User: The target is a glutathione transferase from Strongyloidea: MQDKLFKEVFLPARDKFFGFMTKFLKESKSGYLVGDSLTFADLYLAETSAEFAKDFPSTYDGFPEVKAHAEKIRSIPALKKWIETRPVTKF

The starting antibody Fv is: VH: EVQLVQSGAEVKKPGSSVKVSCKASGGTFSLDVISWVRQAPGQGLEWMGVILILLDITNYAQKFQGRVTITADESTSTAYMELSSLRSEDTAVYYCARLVIDEEHGAKQTYWGQGTLVTVSS VL: NFMLTQPHSVSESPGKTVTISCTRSMGGKGNHLLQWYQQRPGSAPTTVIYDDSNRPSGVPDRFSGSIDSSSNSASLTISGLKTEDEADYYCQSWKVSILLMVFGGGTKLTVL

Computed backbone of the complex, before any changes:
Amino acid sequence: MQDKLFKEVFLPARDKFFGFMTKFLKESKSGYLVGDSLTFADLYLAETSAEFAKDFPSTYDGFPEVKAHAEKIRSIPALKKWIETRPVTKF
Amino acid sequence: EVQLVQSGAEVKKPGSSVKVSCKASGGTFSLDVISWVRQAPGQGLEWMGVILILLDITNYAQKFQGRVTITADESTSTAYMELSSLRSEDTAVYYCARLVIDEEHGAKQTYWGQGTLVTVSS
Amino acid sequence: NFMLTQPHSVSESPGKTVTISCTRSMGGKGNHLLQWYQQRPGSAPTTVIYDDSNRPSGVPDRFSGSIDSSSNSASLTISGLKTEDEADYYCQSWKVSILLMVFGGGTKLTVL
Repeated sequence: MQDKLFKEVFLPARDKFFGFMTKFLKESKSGYLVGDSLTFADLYLAETSAEFAKDFPSTYDGFPEVKAHAEKIRSIPALKKWIETRPVTKF
Repeated sequence: EVQLVQSGAEVKKPGSSVKVSCKASGGTFSLDVISWVRQAPGQGLEWMGVILILLDITNYAQKFQGRVTITADESTSTAYMELSSLRSEDTAVYYCARLVIDEEHGAKQTYWGQGTLVTVSS
Repeated sequence: NFMLTQPHSVSESPGKTVTISCTRSMGGKGNHLLQWYQQRPGSAPTTVIYDDSNRPSGVPDRFSGSIDSSSNSASLTISGLKTEDEADYYCQSWKVSILLMVFGGGTKLTVL
């Protein structure tokens, strides 16, 4: 079940989404997705990718810009309160 | 300067649909998240769903899955919530809410529309 | 998903201090990035605390927010109570990775 969902659902969706995000991030001079300011989209991308990476170590394979973005956003001191600090509970 | 102005009150019959609008001003519309929250008479706040406008990603509360559709029109800076198959229990005030985030504060405050009363009666 | 539990009502005299709790249940432990809303009768909610403890411009400093990570709870504290503070108060948190917004059930504050 999990291997089938991973290969047939997660990986294609990840490839599409992270591929789209990579285009934004390669063009970015600030390291944010849009412009030179943090937005909710940055937090969403960073948190979503980090949550998946906890369960799937290969999440960032082929997407180094998405990995670097997640590290940048999650390292911002003001955002520590916003970012979940406990391990993800599986559903 | 952030303001959310909603469409006016509506009276609907059971089985019909309603579409409430929420026009945003201030800030940059596409960069934020818009939530829809309702409040039945004498009841608490009930979350219906949310849209992350930049990425066109939505999530709906399970209770409303299949009946609610949340959309945004960037050209007019307006979000919409459509609720179908209305019942008398859907009588409520419907609010849009906008969360603003920045690097200095993380999650800034939430701004609320004035509310839209939707009455469902035969 | 997790739930936020608030007391149904609290009351206190003018000039005194009240604390409204918001406890996360189900879905595990951790810090909450909480917002607090005030809603007066007939009005839309307004934010009195964001990001756990920050006040928007115009909110008096007698409103304060705090987090107790060990008990998975947050508190809104209102000191020097005034009759105008009589309202319903809601806590709210996010699970950002799935775009989930969670509200507490609300607390009616009565100022006697």

Where do they meet?

Advisor: The heavy-chain loops and light-chain CDR-L3 cover a largely hydrophobic patch around target Phe40, Leu43 and Tyr44, all helical, and the adjoining loop at Leu38. Light-chain CDR-L1 reaches target Trp82. Numbering is sequential along each chain. All structures and effects here are computed, not measured, and each outcome comes from comparing predicted interfaces. Each round mutates the template, the best design so far.

User: What does heavy-chain D32F do?

Advisor: It is predicted to be harmless but no help, so the template stays. Neither aspartate nor phenylalanine at this CDR-H1 position makes lasting contact with the target.

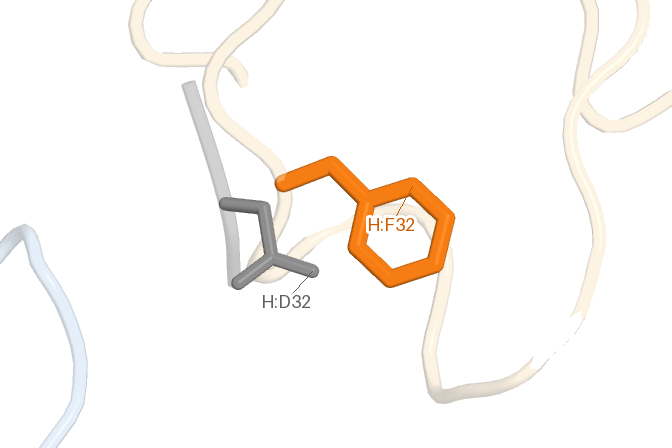
Heavy-chain D32F has no target residue near enough to draw; close-ups show old side chains gray, new ones orange and target residues blue. Here and below, any dashes link polar atoms that lie close in one sampled model; the description keeps to bonds found in a majority of the models.

User: And heavy-chain L52R?

Advisor: This variant is predicted to bind far worse. In CDR-H2, Leu52 nestles against target Phe40, Ala41 and Tyr44, whereas the arginine variant cannot be placed reliably. A long, charged side chain probably suits this hydrophobic spot poorly.

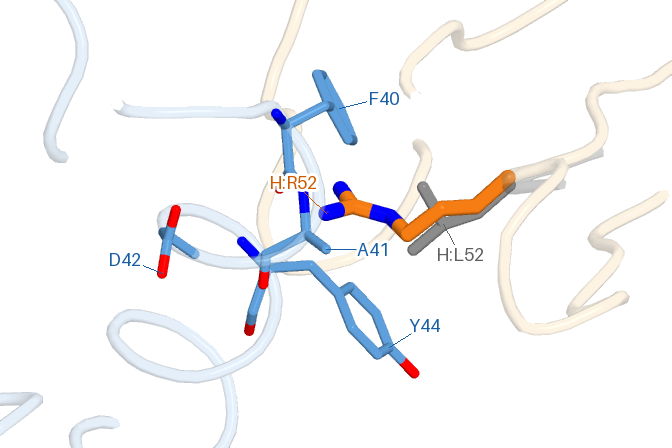
Heavy-chain L52R is laid onto the earlier pose beside target Phe40, Ala41, Asp42 and Tyr44.

User: What about light-chain K29S?

Advisor: The modelled interface improves, and this becomes the template. In CDR-L1, Lys29 grazes target Arg86; serine instead brushes target Glu51, which gains a hydrogen bond from light-chain Ser97. Removing a positive charge near an arginine may ease repulsion.

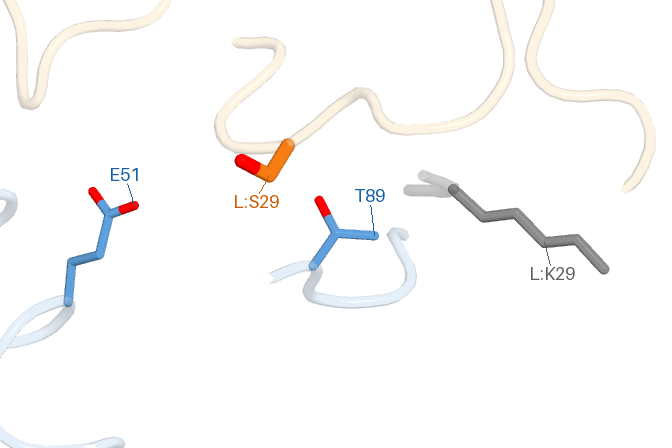
Light-chain K29S appears in the new pose with target Glu51 and Thr89.

User: How does heavy-chain I101H fare?

Advisor: It is predicted to strengthen binding and is kept. In CDR-H3, Ile101 lies against target Leu38, Phe40 and Leu43. In a shifted pose, histidine meets target Thr39 and hydrogen-bonds to the Leu38 backbone. Heavy-chain Glu103 and Gly106 also form backbone hydrogen bonds with target Leu38 and Phe40, respectively. This polar pairing seems to outweigh the lost hydrophobic contact.

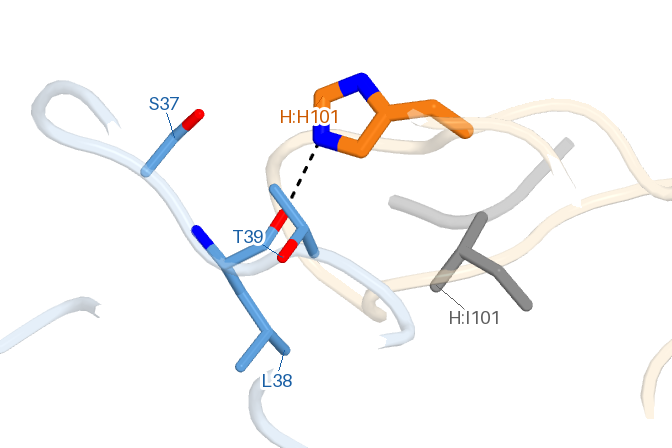
Heavy-chain I101H appears in the new pose with target Ser37, Leu38 and Thr39.

User: What does heavy-chain L52R do on this template?

Advisor: The modelled interface deteriorates sharply. The antibody sits differently, and a hydrogen bond to target Tyr44 replaces leucine's packing with Phe40, Ala41 and Tyr44, apparently a poor exchange.

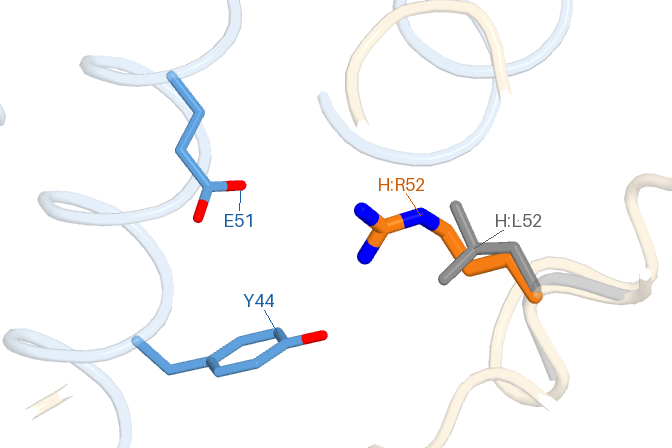
Heavy-chain L52R appears in the new pose with target Tyr44 and Glu51.

User: And light-chain N31Q?

Advisor: It is predicted to be harmful. Asn31 in CDR-L1 rests against target Glu47 and Trp82, while glutamine only skims Trp82, and both CDR-H3 backbone bonds disappear. The extra length may disturb how the antibody sits.

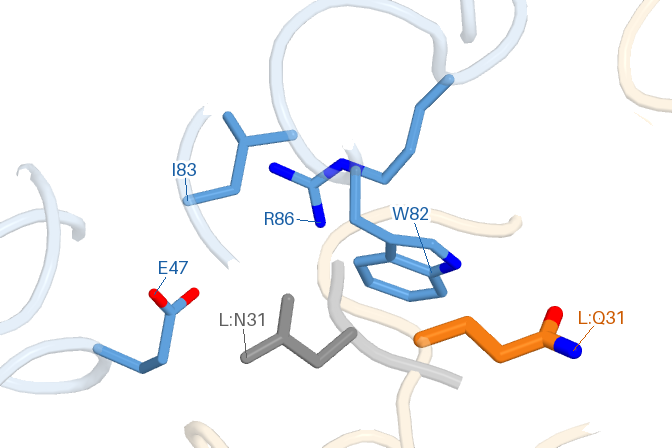
Light-chain N31Q is shown with target Glu47, Trp82, Ile83 and Arg86.

User: What happens with heavy-chain D102Y?

Advisor: Binding is predicted to weaken. Asp102 lightly touches target Leu38, but tyrosine finds no steady partner, and the same backbone bonds go. Aspartate may help shape CDR-H3.

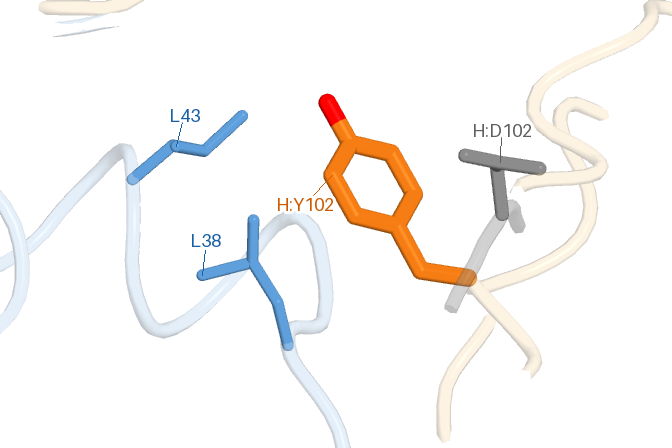
Heavy-chain D102Y is shown with target Leu38 and Leu43.

User: How about light-chain L33N?

Advisor: The variant is predicted to bind much worse. Leu33 in CDR-L1 leans on target Phe40; asparagine meets Trp82 instead, the pose shifts, and CDR-H3 loses its hydrogen bonds to target Leu38. A polar amide is probably a poor partner for the Phe40 ring.

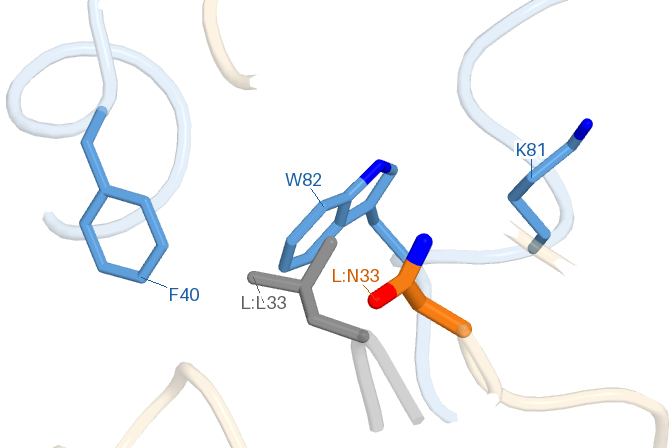
Light-chain L33N is shown with target Phe40, Lys81 and Trp82.

User: And heavy-chain E103I?

Advisor: It is predicted to be very harmful. Glu103 contacts target Ser37 and pairs with the Leu38 backbone. Isoleucine holds neither, the pose moves, and heavy-chain His101 and Gly106 lose their hydrogen bonds. A branched, uncharged residue may favor another loop shape.

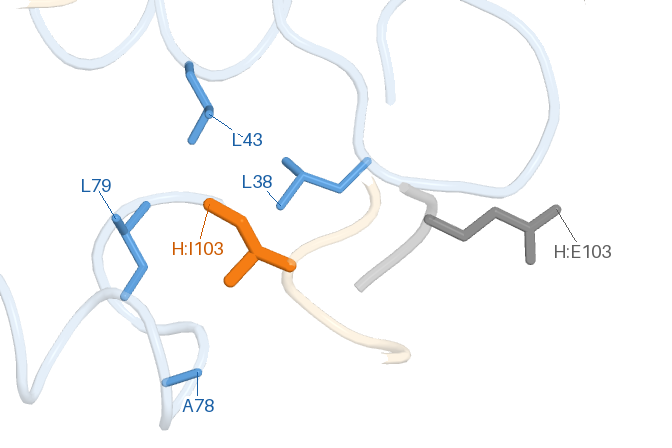
Heavy-chain E103I appears in the new pose with target Leu38, Leu43, Ala78 and Leu79.

User: What does light-chain N31R do?

Advisor: Predicted binding is far weaker. Arginine keeps asparagine's partners, target Glu47 and Trp82, adds Leu79 and Ile83, and forms a salt bridge with Glu47. Yet CDR-H3 loses its hydrogen bonds to target Leu38 and Phe40. As with glutamine, a longer side chain seems to cost contacts elsewhere.

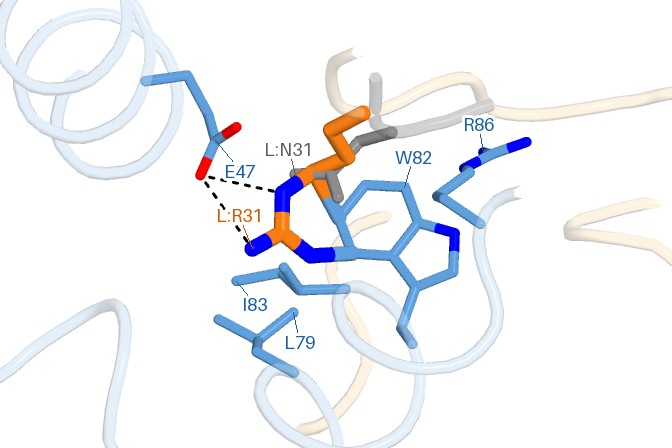
Light-chain N31R is shown with target Glu47, Leu79, Trp82, Ile83 and Arg86.

User: What about heavy-chain L99I?

Advisor: The modelled interface deteriorates greatly. Both isomers touch target Phe40 from CDR-H3, but with isoleucine that loop's backbone bonds vanish and heavy-chain Leu52 leaves target Ala41. Branching nearer the backbone may distort a close fit.

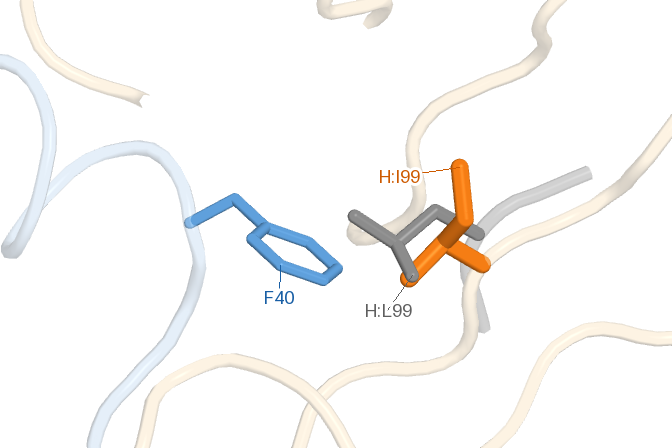
Heavy-chain L99I is shown with target Phe40.

User: And heavy-chain K108F?

Advisor: This mutation is predicted to be helpful and joins the template. Lys108 in CDR-H3 has no stable target contact, whereas phenylalanine settles against target Leu38, Thr39, Phe40 and Leu43. The pose shifts, and light-chain Arg24 reaches target Trp82. The backbone bonds of heavy-chain Glu103 and Gly106 are lost, so covering this hydrophobic patch apparently more than repays them.

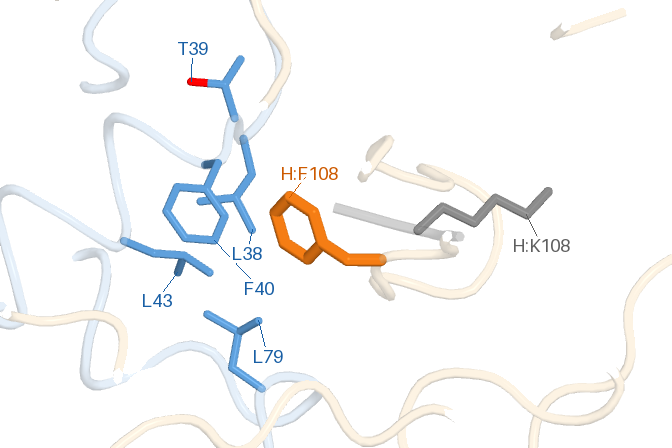
Heavy-chain K108F is shown with target Leu38, Thr39, Phe40, Leu43 and Leu79.

User: How does light-chain D51Y fare?

Advisor: It is predicted to bind worse. Asp51 in CDR-L2 skims target Ala78 and Lys80; tyrosine skims Leu79. Perhaps because of its bulk, the pose shifts and CDR-L1 loses contacts with target Trp82 and Pro87.

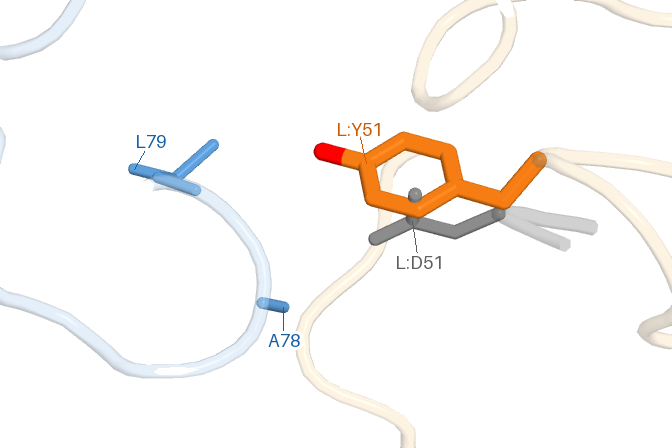
Light-chain D51Y is shown with target Ala78 and Leu79.

User: What happens with heavy-chain E103N?

Advisor: The modelled interface deteriorates. Either residue only brushes target Ser37, but the antibody moves, giving up CDR-L1 contacts with target Trp82 and Pro87. The local contacts do not explain why.

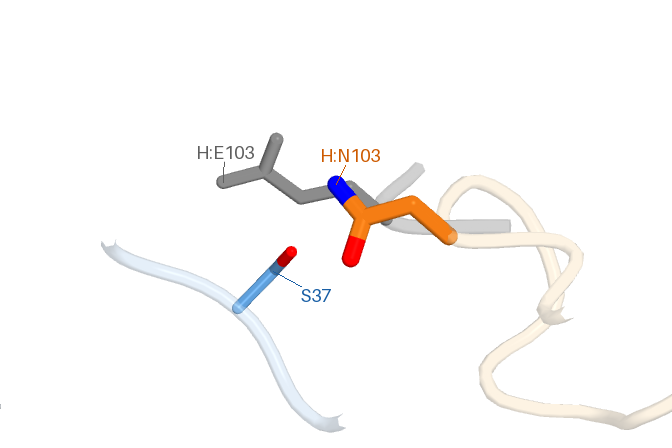
Heavy-chain E103N is shown with target Ser37.

User: And heavy-chain G106W?

Advisor: It is predicted to weaken binding. Gly106 grazes target Ala78 and Leu79. Tryptophan presses against target Ile76 and Ala78, while CDR-L1 loses hydrogen bonds to target Trp82 and Glu47. The large ring may wedge the surfaces apart.

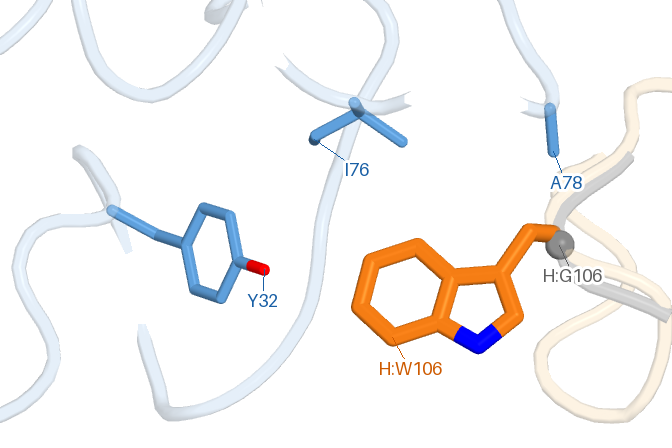
Heavy-chain G106W is shown with target Tyr32, Ile76 and Ala78.

User: What about light-chain S97N?

Advisor: This is predicted to be harmful. Ser97 in CDR-L3 contacts target Glu47 and Thr48, and asparagine adds Glu51. However, light-chain His32 and Ser93 lose hydrogen bonds to target Lys80 and Trp82, suggesting that the smaller residue lets the chain sit better.

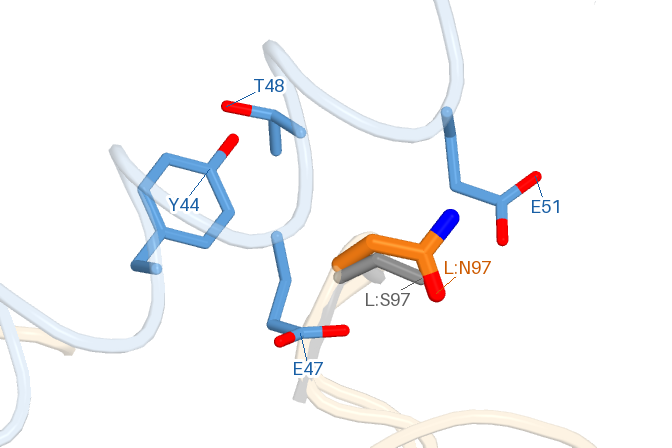
Light-chain S97N is shown with target Tyr44, Glu47, Thr48 and Glu51.

User: And light-chain W94F?

Advisor: Predicted binding is about the same, so the template stays. Either CDR-L3 ring meets target Phe40, and as the pose shifts, CDR-L1 trades some contacts around target Trp82 for others. The changes seem to balance.

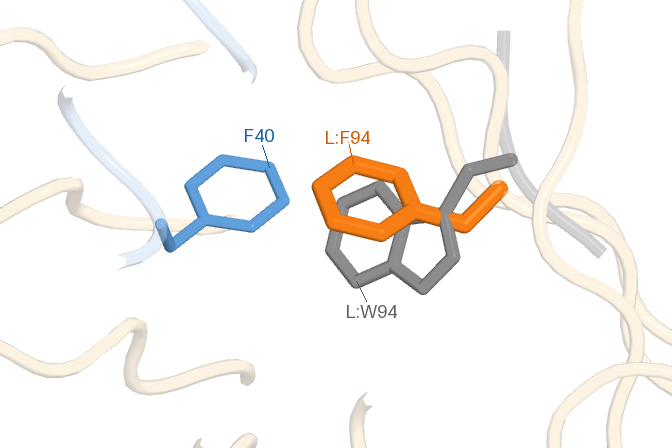
Light-chain W94F appears in the new pose with target Phe40.

User: What does heavy-chain L52W do?

Advisor: It is predicted to weaken binding greatly. Tryptophan retains leucine's contacts with target Phe40, Ala41 and Tyr44, but heavy-chain Leu54 leaves target Val34, and heavy-chain Leu55 leaves target Met21 and Tyr44. Like arginine, it is probably too large here.

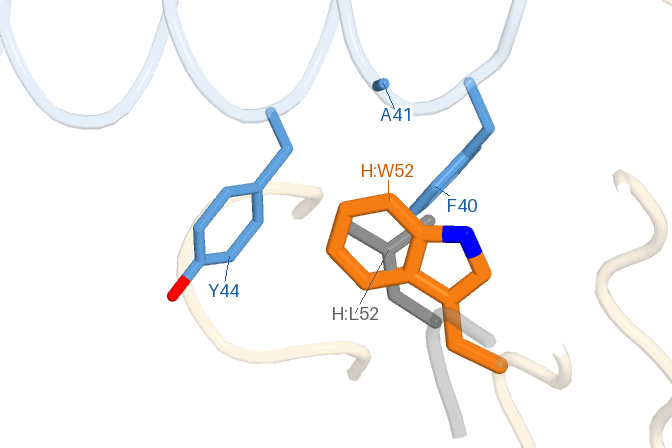
Heavy-chain L52W is shown with target Phe40, Ala41 and Tyr44.

User: Which design is best overall?

Advisor: Light-chain K29S + heavy-chain I101H + heavy-chain K108F has a confidently modelled interface and is predicted to bind far better than the start: VH: EVQLVQSGAEVKKPGSSVKVSCKASGGTFSLDVISWVRQAPGQGLEWMGVILILLDITNYAQKFQGRVTITADESTSTAYMELSSLRSEDTAVYYCARLVHDEEHGAFQTYWGQGTLVTVSS VL: NFMLTQPHSVSESPGKTVTISCTRSMGGSGNHLLQWYQQRPGSAPTTVIYDDSNRPSGVPDRFSGSIDSSSNSASLTISGLKTEDEADYYCQSWKVSILLMVFGGGTKLTVL

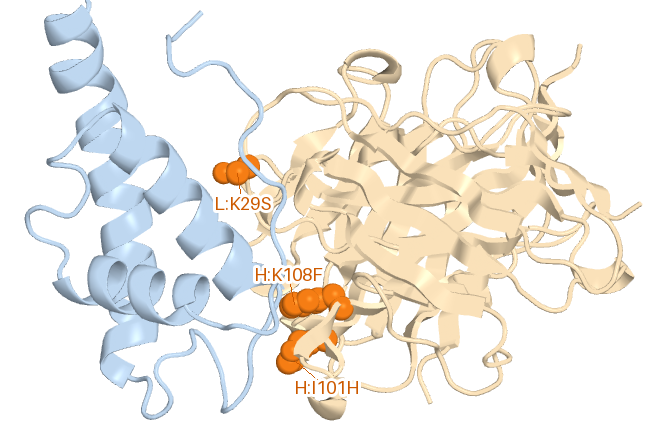
The whole complex shows the target in pale blue, the antibody in pale orange and the mutated side chains as orange spheres.

User: What does this target want from a binder?

Advisor: The predictions favor a close hydrophobic fit around target Phe40, Leu43 and Tyr44, with leucines at heavy-chain 52 and 99 and light-chain 33, phenylalanine at heavy-chain 108, and either tryptophan or phenylalanine at light-chain 94. They also favor histidine at heavy-chain 101, bonded to the target Leu38 backbone. Small polar residues suit light-chain 29, 31 and 97, where the light chain spans target Glu47 and the loop around Trp82.

They disfavor bulk at heavy-chain 52 and 106 or light-chain 31 and 51, isoleucine at heavy-chain 99, and a polar amide at light-chain 33. Heavy-chain Asp102 and Glu103 are best kept despite their slight contacts. In these models, extra contact at one residue often fails to pay when it loosens the rest of the interface.